Biochemist: This site mixes exposed leucine, valine and methionine side chains with acidic and basic ones, so a binder must cover greasy surface without stranding charges. The target is a two-component transcriptional regulator of the winged helix family from the Microgenomates group, possibly just one domain of it.

Target sequence: MPQQNVQQDQVDLGKIPTILLIEDDPVLSKMYSEKFKFEGFNVLTAVNGEDGLHLALSSKVDIILLDLMLPRLSGVELLTQLRSDAKGKTIKVIALTNLAEQEEKDRVMNLGALDYLIKAMQTPEEVVKKVKQHLS

Starting nanobody, numbered sequentially rather than by an antibody scheme: QVQLQESGGGLVQAGGSLRLSCAGSGRISDFLAMAWFRQAPGKEREFVSSIRIRLGLTVYRDSVKGRFTIARDNAANAVYLQMNSLKPEDTAVYYCAAIDRETRKVYWGQGTQVTVSS

Predicted structure:
């Protein structure tokens, strides 16, 4: 008996993952949001670090896609504050940023980011693949 | 203020070629990267290709690999997108984007229409 909400015969109807996109460029934010929605994610967005941190701590978030160059609160400051909070210590974070310097990568990875992706060197499809890999 | 100007769009038959160009208001070596995005009617803007300006490293979406080439044109102080074997599904407004090396902000051009007729 097929049901409208059944995906495939063999695929579990498990939890829909929630991704938080923290990105201040509205074109990129909308592009990634629609791409993750197409991939079956629930998507939350923030355009600055302060709103991003608030959403990360007040909502159920499985993974954050974090730009480091953000207004109000930088991505590194956001990640630092996130990791000082008991809930935030375990939230998965992938950096997606234009900052290519090794020192910045080392800081972010030391704060417990799972991956560090340079926007100019990754297709959006590759970003989605990496997010899925870290959730599996 | 970074200003980007696209050119080279137009109408072409399927299987044909076009070359898009994007020039900035300064030297392109002042950008970390430049990219092409496109937006078809009723769809969201999508990535096509990018180039790291000083390193020359390039990235392509899978559907354009082997058909499109992004490259730096130092003489023209521009980046171009050579589009070969065009298909009707390549029809879109093509936007240039650039990442400023110092500020790391993304800047967008105004777009140029590409129409591929069957």
């Amino acid at each position: 008996m097929p049901q409208q909400n059944v995906q495939q015969d063999q695929v579990d109807l498990g939890k829909i993952p929630t991704i938080l996109l923290i990105e201040d460029d509205p074109v990129l934010s909308k592009m990634y949001s629609e791409k993750f929605k197409f991939e079956g994610f629930n998507v939350l967005t923030a355009v600055n670090g302060e709103d991003g941190l608030h959403l990360a701590l007040s909502s159920k978030v499985d993974i954050i896609l974090l730009d480091l160059m953000l207004p109000r609160l930088s991505g590194v400051e956001l990640l630092t504050q996130l990791r000082s909070d008991a809930k935030g210590k375990t939230i998965k974070v992938i950096a997606l940023t234009n900052l290519a310097e090794q020192e910045e990568k080392d800081r972010v990875m030391n704060l417990g980011a799972l991956d560090y992706l340079i926007k100019a060197m990754q297709t959006p499809e590759e970003v989605v693949k990496k997010v899925k890999q870290h959730l599996s | 203020q970074v200003q980007l100007q696209e050119s080279g769009g137009g109408l072409v038959q399927a299987g044909g070629s076009l070359r898009l160009s994007c020039a900035g208001s300064g030297r392109i070596s002042d950008f970390l990267a430049m990219a092409w995005f496109r937006q078809a009617p009723g769809k969201e803007r999508e990535f096509v290709s990018s180039i790291r300006i000083r390193l020359g490293l390039t990235v392509y979406r899978d559907s354009v690999k082997g058909r499109f080439t992004i490259a730096r044109d130092n003489a023209a102080n521009a980046v171009y997108l050579q589009m070969n074997s065009l298909k009707p599904e390549d029809t879109a407004v093509y936007y240039c984007a650039a990442i400023d090396r110092e500020t790391r902000k993304v800047y967008w051009g105004q777009g140029t229409q590409v129409t591929v007729s069957s």

Structural biologist: All structures and outcomes here are computational predictions, not experimental measurements. Each step edits the template, meaning the best design so far.

Biochemist: Would V106->E in CDR3 be expected to raise or lower binding?

Structural biologist: Lower it sharply, most likely. V106 only grazes the target's D25, L28 and N98, and the glutamate variant has no reliable pose. A carboxylate beside an aspartate and a leucine plausibly brings repulsion and the cost of shedding water.

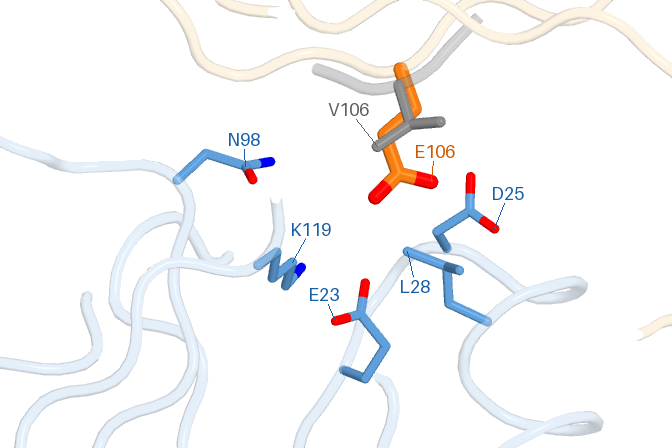
V106->E laid onto the earlier pose near target E23, D25, L28, N98 and K119, with the old side chain gray, the new orange and target residues blue. Each close-up shows one of several predicted models, with close polar atoms joined by dashes; a bond that most other predictions lack is treated as absent in the text.

Biochemist: What impact does V106->L have?

Structural biologist: Predicted binding strength increases greatly. Leucine rests against the target's D25 and L28, suggesting that its extra reach fills space valine leaves empty. The binder's E44 also no longer sits close to the like-charged target E34. This becomes the template.

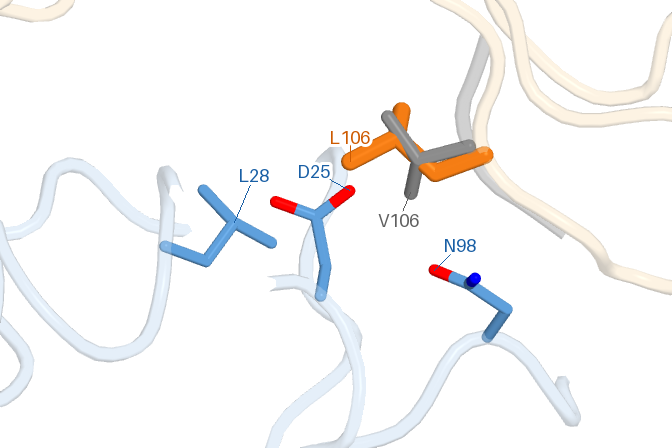
V106->L with target D25, L28 and N98.

Biochemist: True or false: L57->E in CDR2 makes a weaker binder.

Structural biologist: False; predicted binding barely shifts. Glutamate lies against target M121 as leucine does, perhaps through its methylenes. The binder's R104 loses a hydrogen bond to the target's N98 backbone at little apparent cost. The template stays.

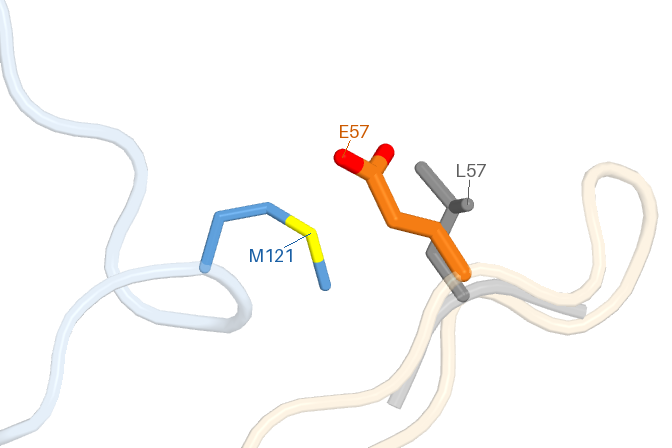
L57->E with target M121.

Biochemist: Is binding lost with I99->L in CDR3?

Structural biologist: Yes, it is predicted to decline steeply. I99 leans on target N98, whereas the leucine variant finds no dependable pose. These residues are isomers, so branching presumably matters, for the fit or for the loop's shape. We keep isoleucine.

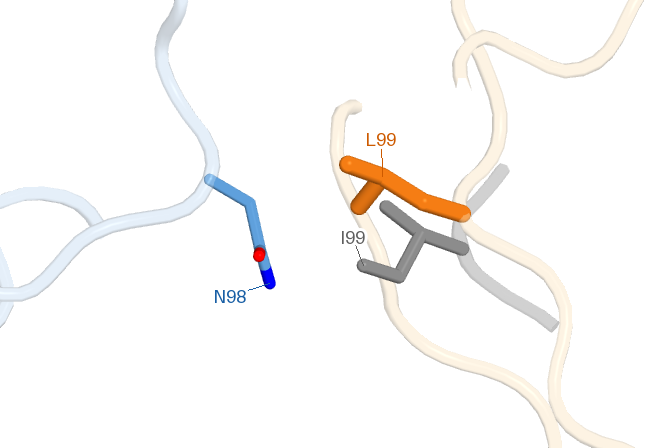
I99->L with target N98.

Biochemist: Would F31->L/L57->E/D100->P be expected to raise or lower binding?

Structural biologist: Raise it, most likely, and all three edits enter the template. The contacts don't explain why. Neither position 31 in CDR1 nor 100 in CDR3 touches the target steadily before or after, 57 stays on target M121, and L106 loses target D25. Since L57->E alone is neutral, the other edits may help by shaping the loops, but neither is isolated.

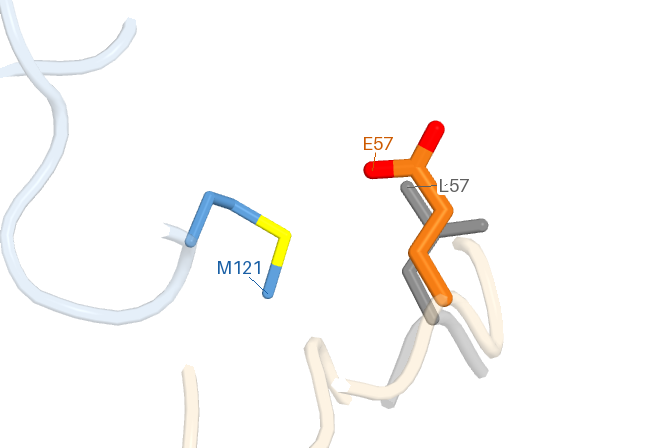
L57->E with target M121.

Biochemist: What is the impact of E57->T?

Structural biologist: Predicted binding strength is essentially unaffected. Threonine keeps the contact with target M121, so this position seems tolerant. The binder's L32 gains contact with target N98, and its K105 forms a salt bridge with target D24, without a net benefit. The template retains E57.

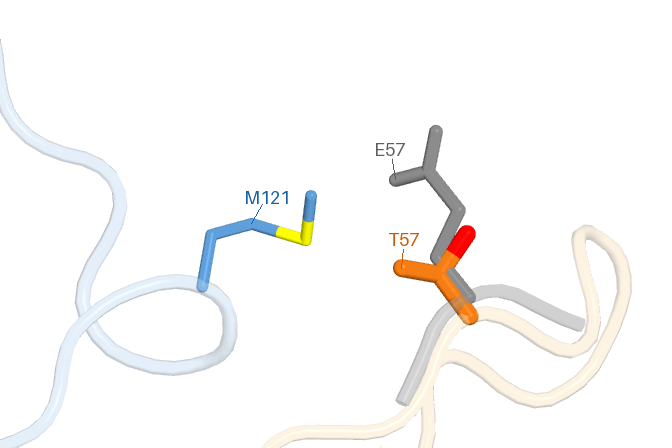
E57->T with target M121.

Biochemist: True or false: R52->I/I99->L/L106->S weakens binding.

Structural biologist: True, it becomes much weaker in the prediction, and the nanobody docks differently. Position 52 in CDR2 trades target M121 for M31 and P124, while 99 trades target N98 for D25 and L28. Serine at 106 hydrogen-bonds to target D25 but gives up leucine's contact with L28. I99->L is already damaging alone, so we can't apportion blame to the others. None is kept.

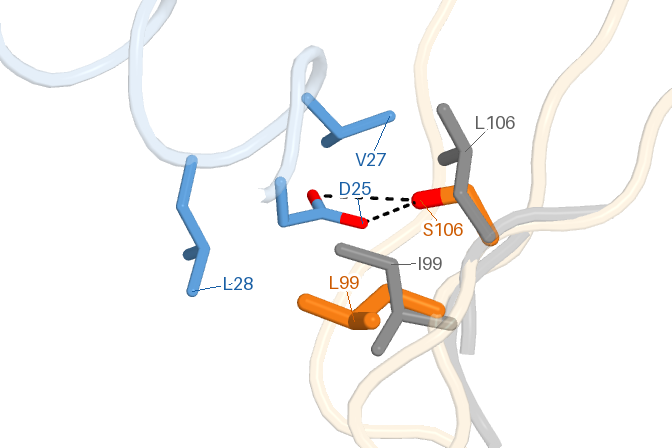
L106->S and I99->L with target D25, V27 and L28, the old binder laid onto the new pose.

Biochemist: Is binding lost with S50->M in CDR2?

Structural biologist: Yes, a large decline is predicted. Serine hydrogen-bonds to the backbone of target A120, and methionine merely presses against that residue. The binder's F37 also loses target L28, and its V59 loses M121, as though the bulkier side chain props the surfaces apart. Serine stays.

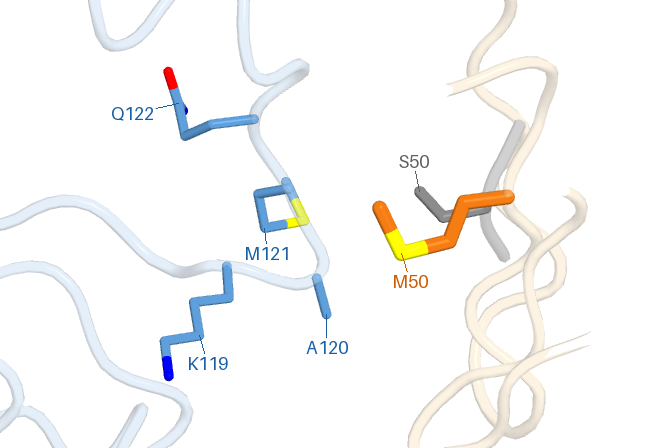
S50->M with target K119, A120, M121 and Q122.

Biochemist: Should E57->N/L106->F raise or lower binding?

Structural biologist: Raise it, most likely, giving a new template. Asparagine only brushes target M121, but phenylalanine extends leucine's contact with target L28 to K119 and A120. The binder's I99 gains A120 and its L32 gains N98, although E44 again approaches target E34. A broad ring bridging helix and loop is the likelier cause, though the edits arrive together.

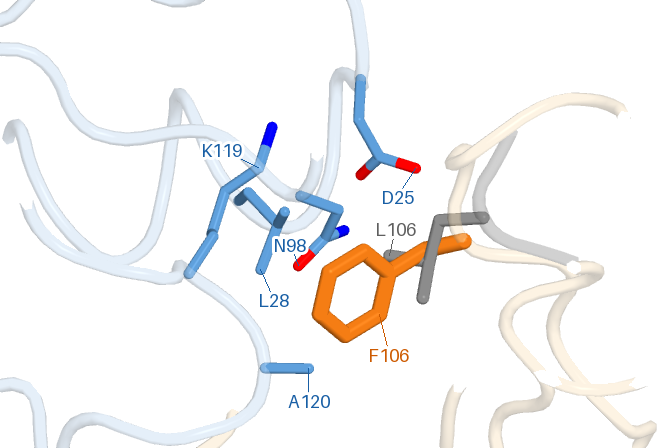
L106->F with target D25, L28, N98, K119 and A120.

Biochemist: What impact does L32->N in CDR1 have?

Structural biologist: Predicted binding strength decreases greatly. Leucine sits against target N98, which asparagine hardly reaches. The binder's I99 loses target A120, and its R104 loses a hydrogen bond to the N98 backbone while picking up target L99. Nonpolar bulk here may therefore help support CDR3. The template is unchanged.

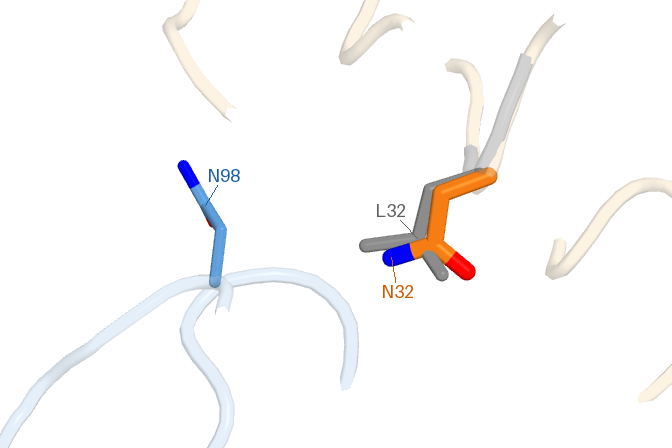
L32->N with target N98.

Biochemist: True or false: F106->Q makes a weaker binder.

Structural biologist: True, far weaker by prediction. The ring's contacts with target L28, K119 and A120 vanish, and glutamine finds no lasting partner. The pose shifts, with the binder's I99 leaving A120 and its R104 no longer lying against N98. As with glutamate, a polar end seems ill suited to this patch. Phenylalanine stays.

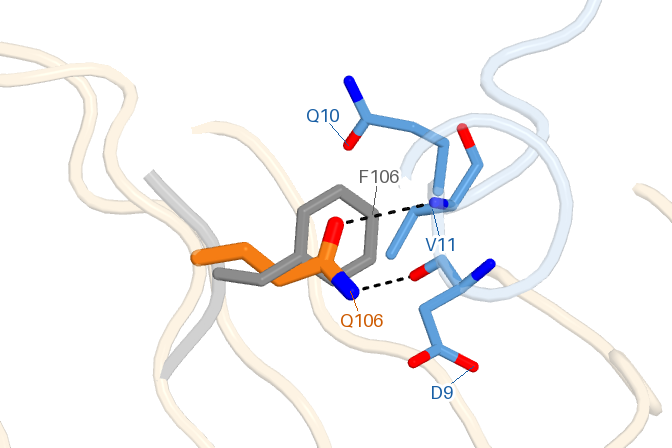
F106->Q with target D9, Q10 and V11, the old binder laid onto the new pose.

Biochemist: Is binding lost with I51->T in CDR2?

Structural biologist: No, it's predicted to be preserved. Both side chains only skim target M121, so there seems little to lose. The binder's E44 moves away from target E34 without evident reward, and the template keeps I51.

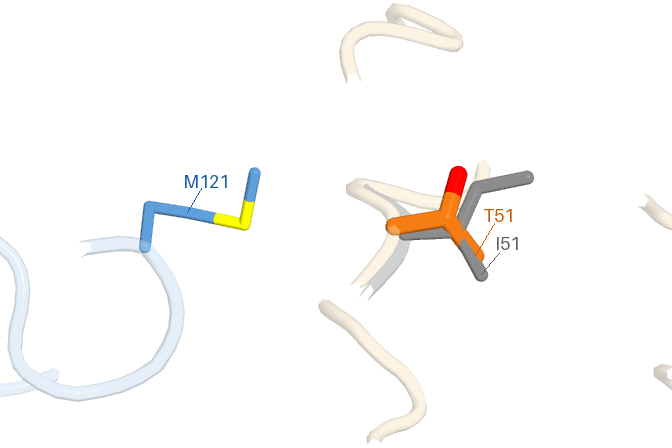
I51->T with target M121.

Biochemist: Would N57->L/E102->L/F106->L be expected to raise or lower binding?

Structural biologist: Lower it, most likely, so the template stands. L57 restores fuller contact with target M121, and 102 in CDR3 has no steady contact either way. L106 holds target L28 but loses K119 and A120. Elsewhere, the binder's R52 gains A120, but its I99 loses that contact and its K105 loses a hydrogen bond to the target's M69 backbone. This fits the ring being valuable, without isolating it.

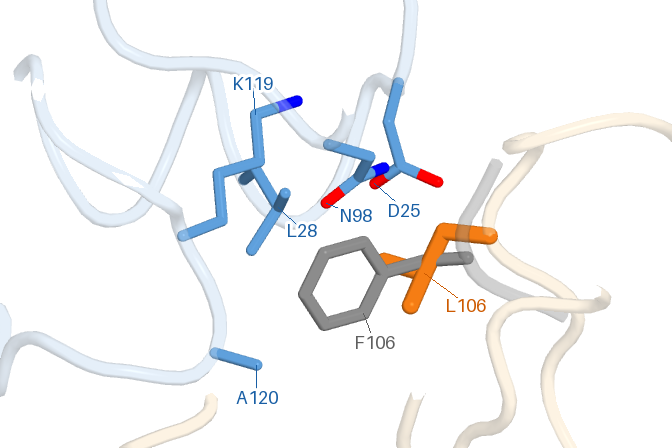
F106->L with target D25, L28, N98, K119 and A120.

Biochemist: What is the impact of R104->H in CDR3?

Structural biologist: Predicted binding strength stays about level. Arginine lies against target N98, hydrogen-bonds with it and forms a salt bridge to target E101. Histidine loses the bridge, but keeps its own backbone's hydrogen bond to N98 and nestles against target M69, N98 and L99. The bridge thus appears replaceable. The template keeps arginine.

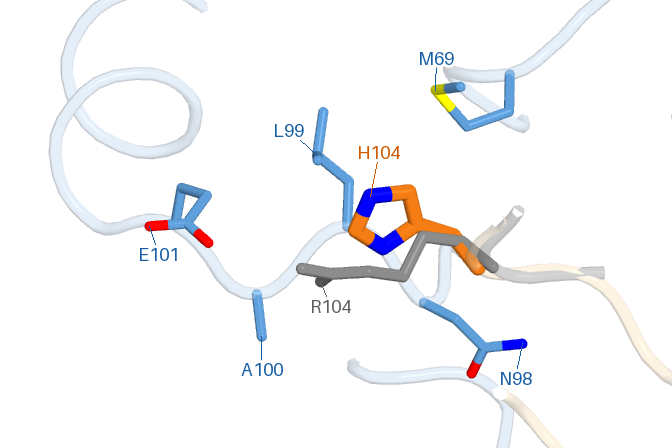
R104->H with target M69, N98, L99, A100 and E101.

Biochemist: True or false: N57->Y/R104->F weakens binding.

Structural biologist: True, it is predicted to become far weaker, and the pose moves. Tyrosine loses asparagine's faint touch on target M121, and phenylalanine loses arginine's links to target N98 and E101. Neither finds a steady replacement. Position 104 may need some polarity, or 57 may not accept a ring; the pair cannot tell us which. Neither is carried forward.

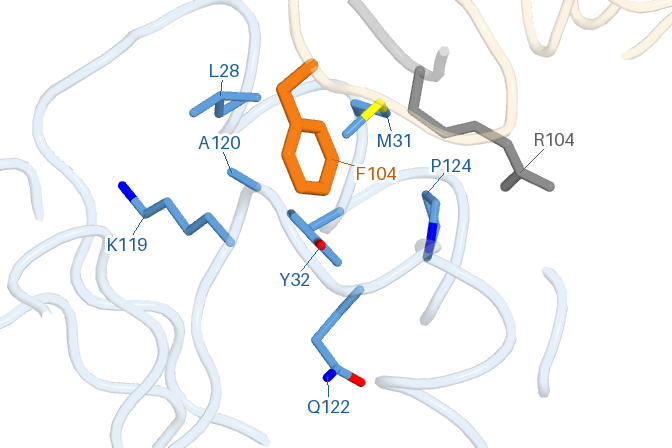
R104->F with target L28, M31, Y32, K119, A120, Q122 and P124, the old binder laid onto the new pose.

Biochemist: Which design is best overall?

Structural biologist: The template carrying F31->L/L57->N/D100->P/V106->F relative to the start. Its modelled interface is confident, and it is predicted to bind far better than the original.

Final sequence: QVQLQESGGGLVQAGGSLRLSCAGSGRISDLLAMAWFRQAPGKEREFVSSIRIRLGNTVYRDSVKGRFTIARDNAANAVYLQMNSLKPEDTAVYYCAAIPRETRKFYWGQGTQVTVSS

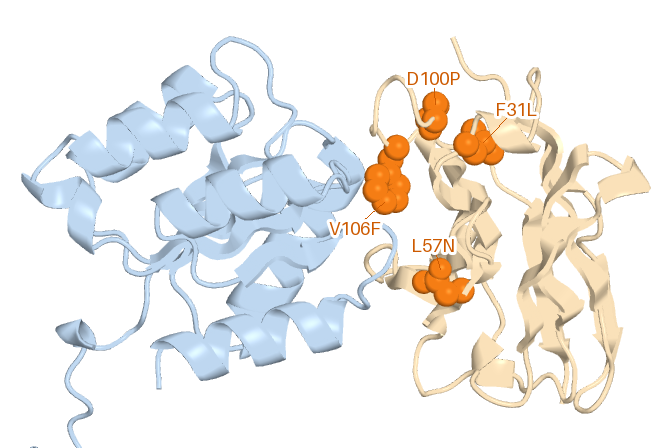
The whole final complex, with the target pale blue, the binder pale orange and side chains that differ from the start as orange spheres.

Biochemist: So what does this target want from a binder?

Structural biologist: The predictions favor a large nonpolar side chain at binder position 106, with phenylalanine spanning target L28, K119 and A120. They favor isoleucine at 99 and leucine at 32 against target N98, and a small hydrogen-bonding serine at 50 facing the A120 backbone. Arginine or histidine serves at 104 beside N98, while 51 and 57 tolerate the small polar residues tried.

The framework also contributes in the model, though no step tests it. The binder's F37, R45 and W108 cover the target helix at V27, L28 and M31, and its F47 meets target T123 and P124.

The predictions disfavor glutamate or glutamine at 106, leucine at 99, asparagine at 32, methionine's bulk at 50, and aromatic replacements at 57 and 104 together. They favor close nonpolar fit with backbone hydrogen bonds preserved, and show little reward for an extra salt bridge.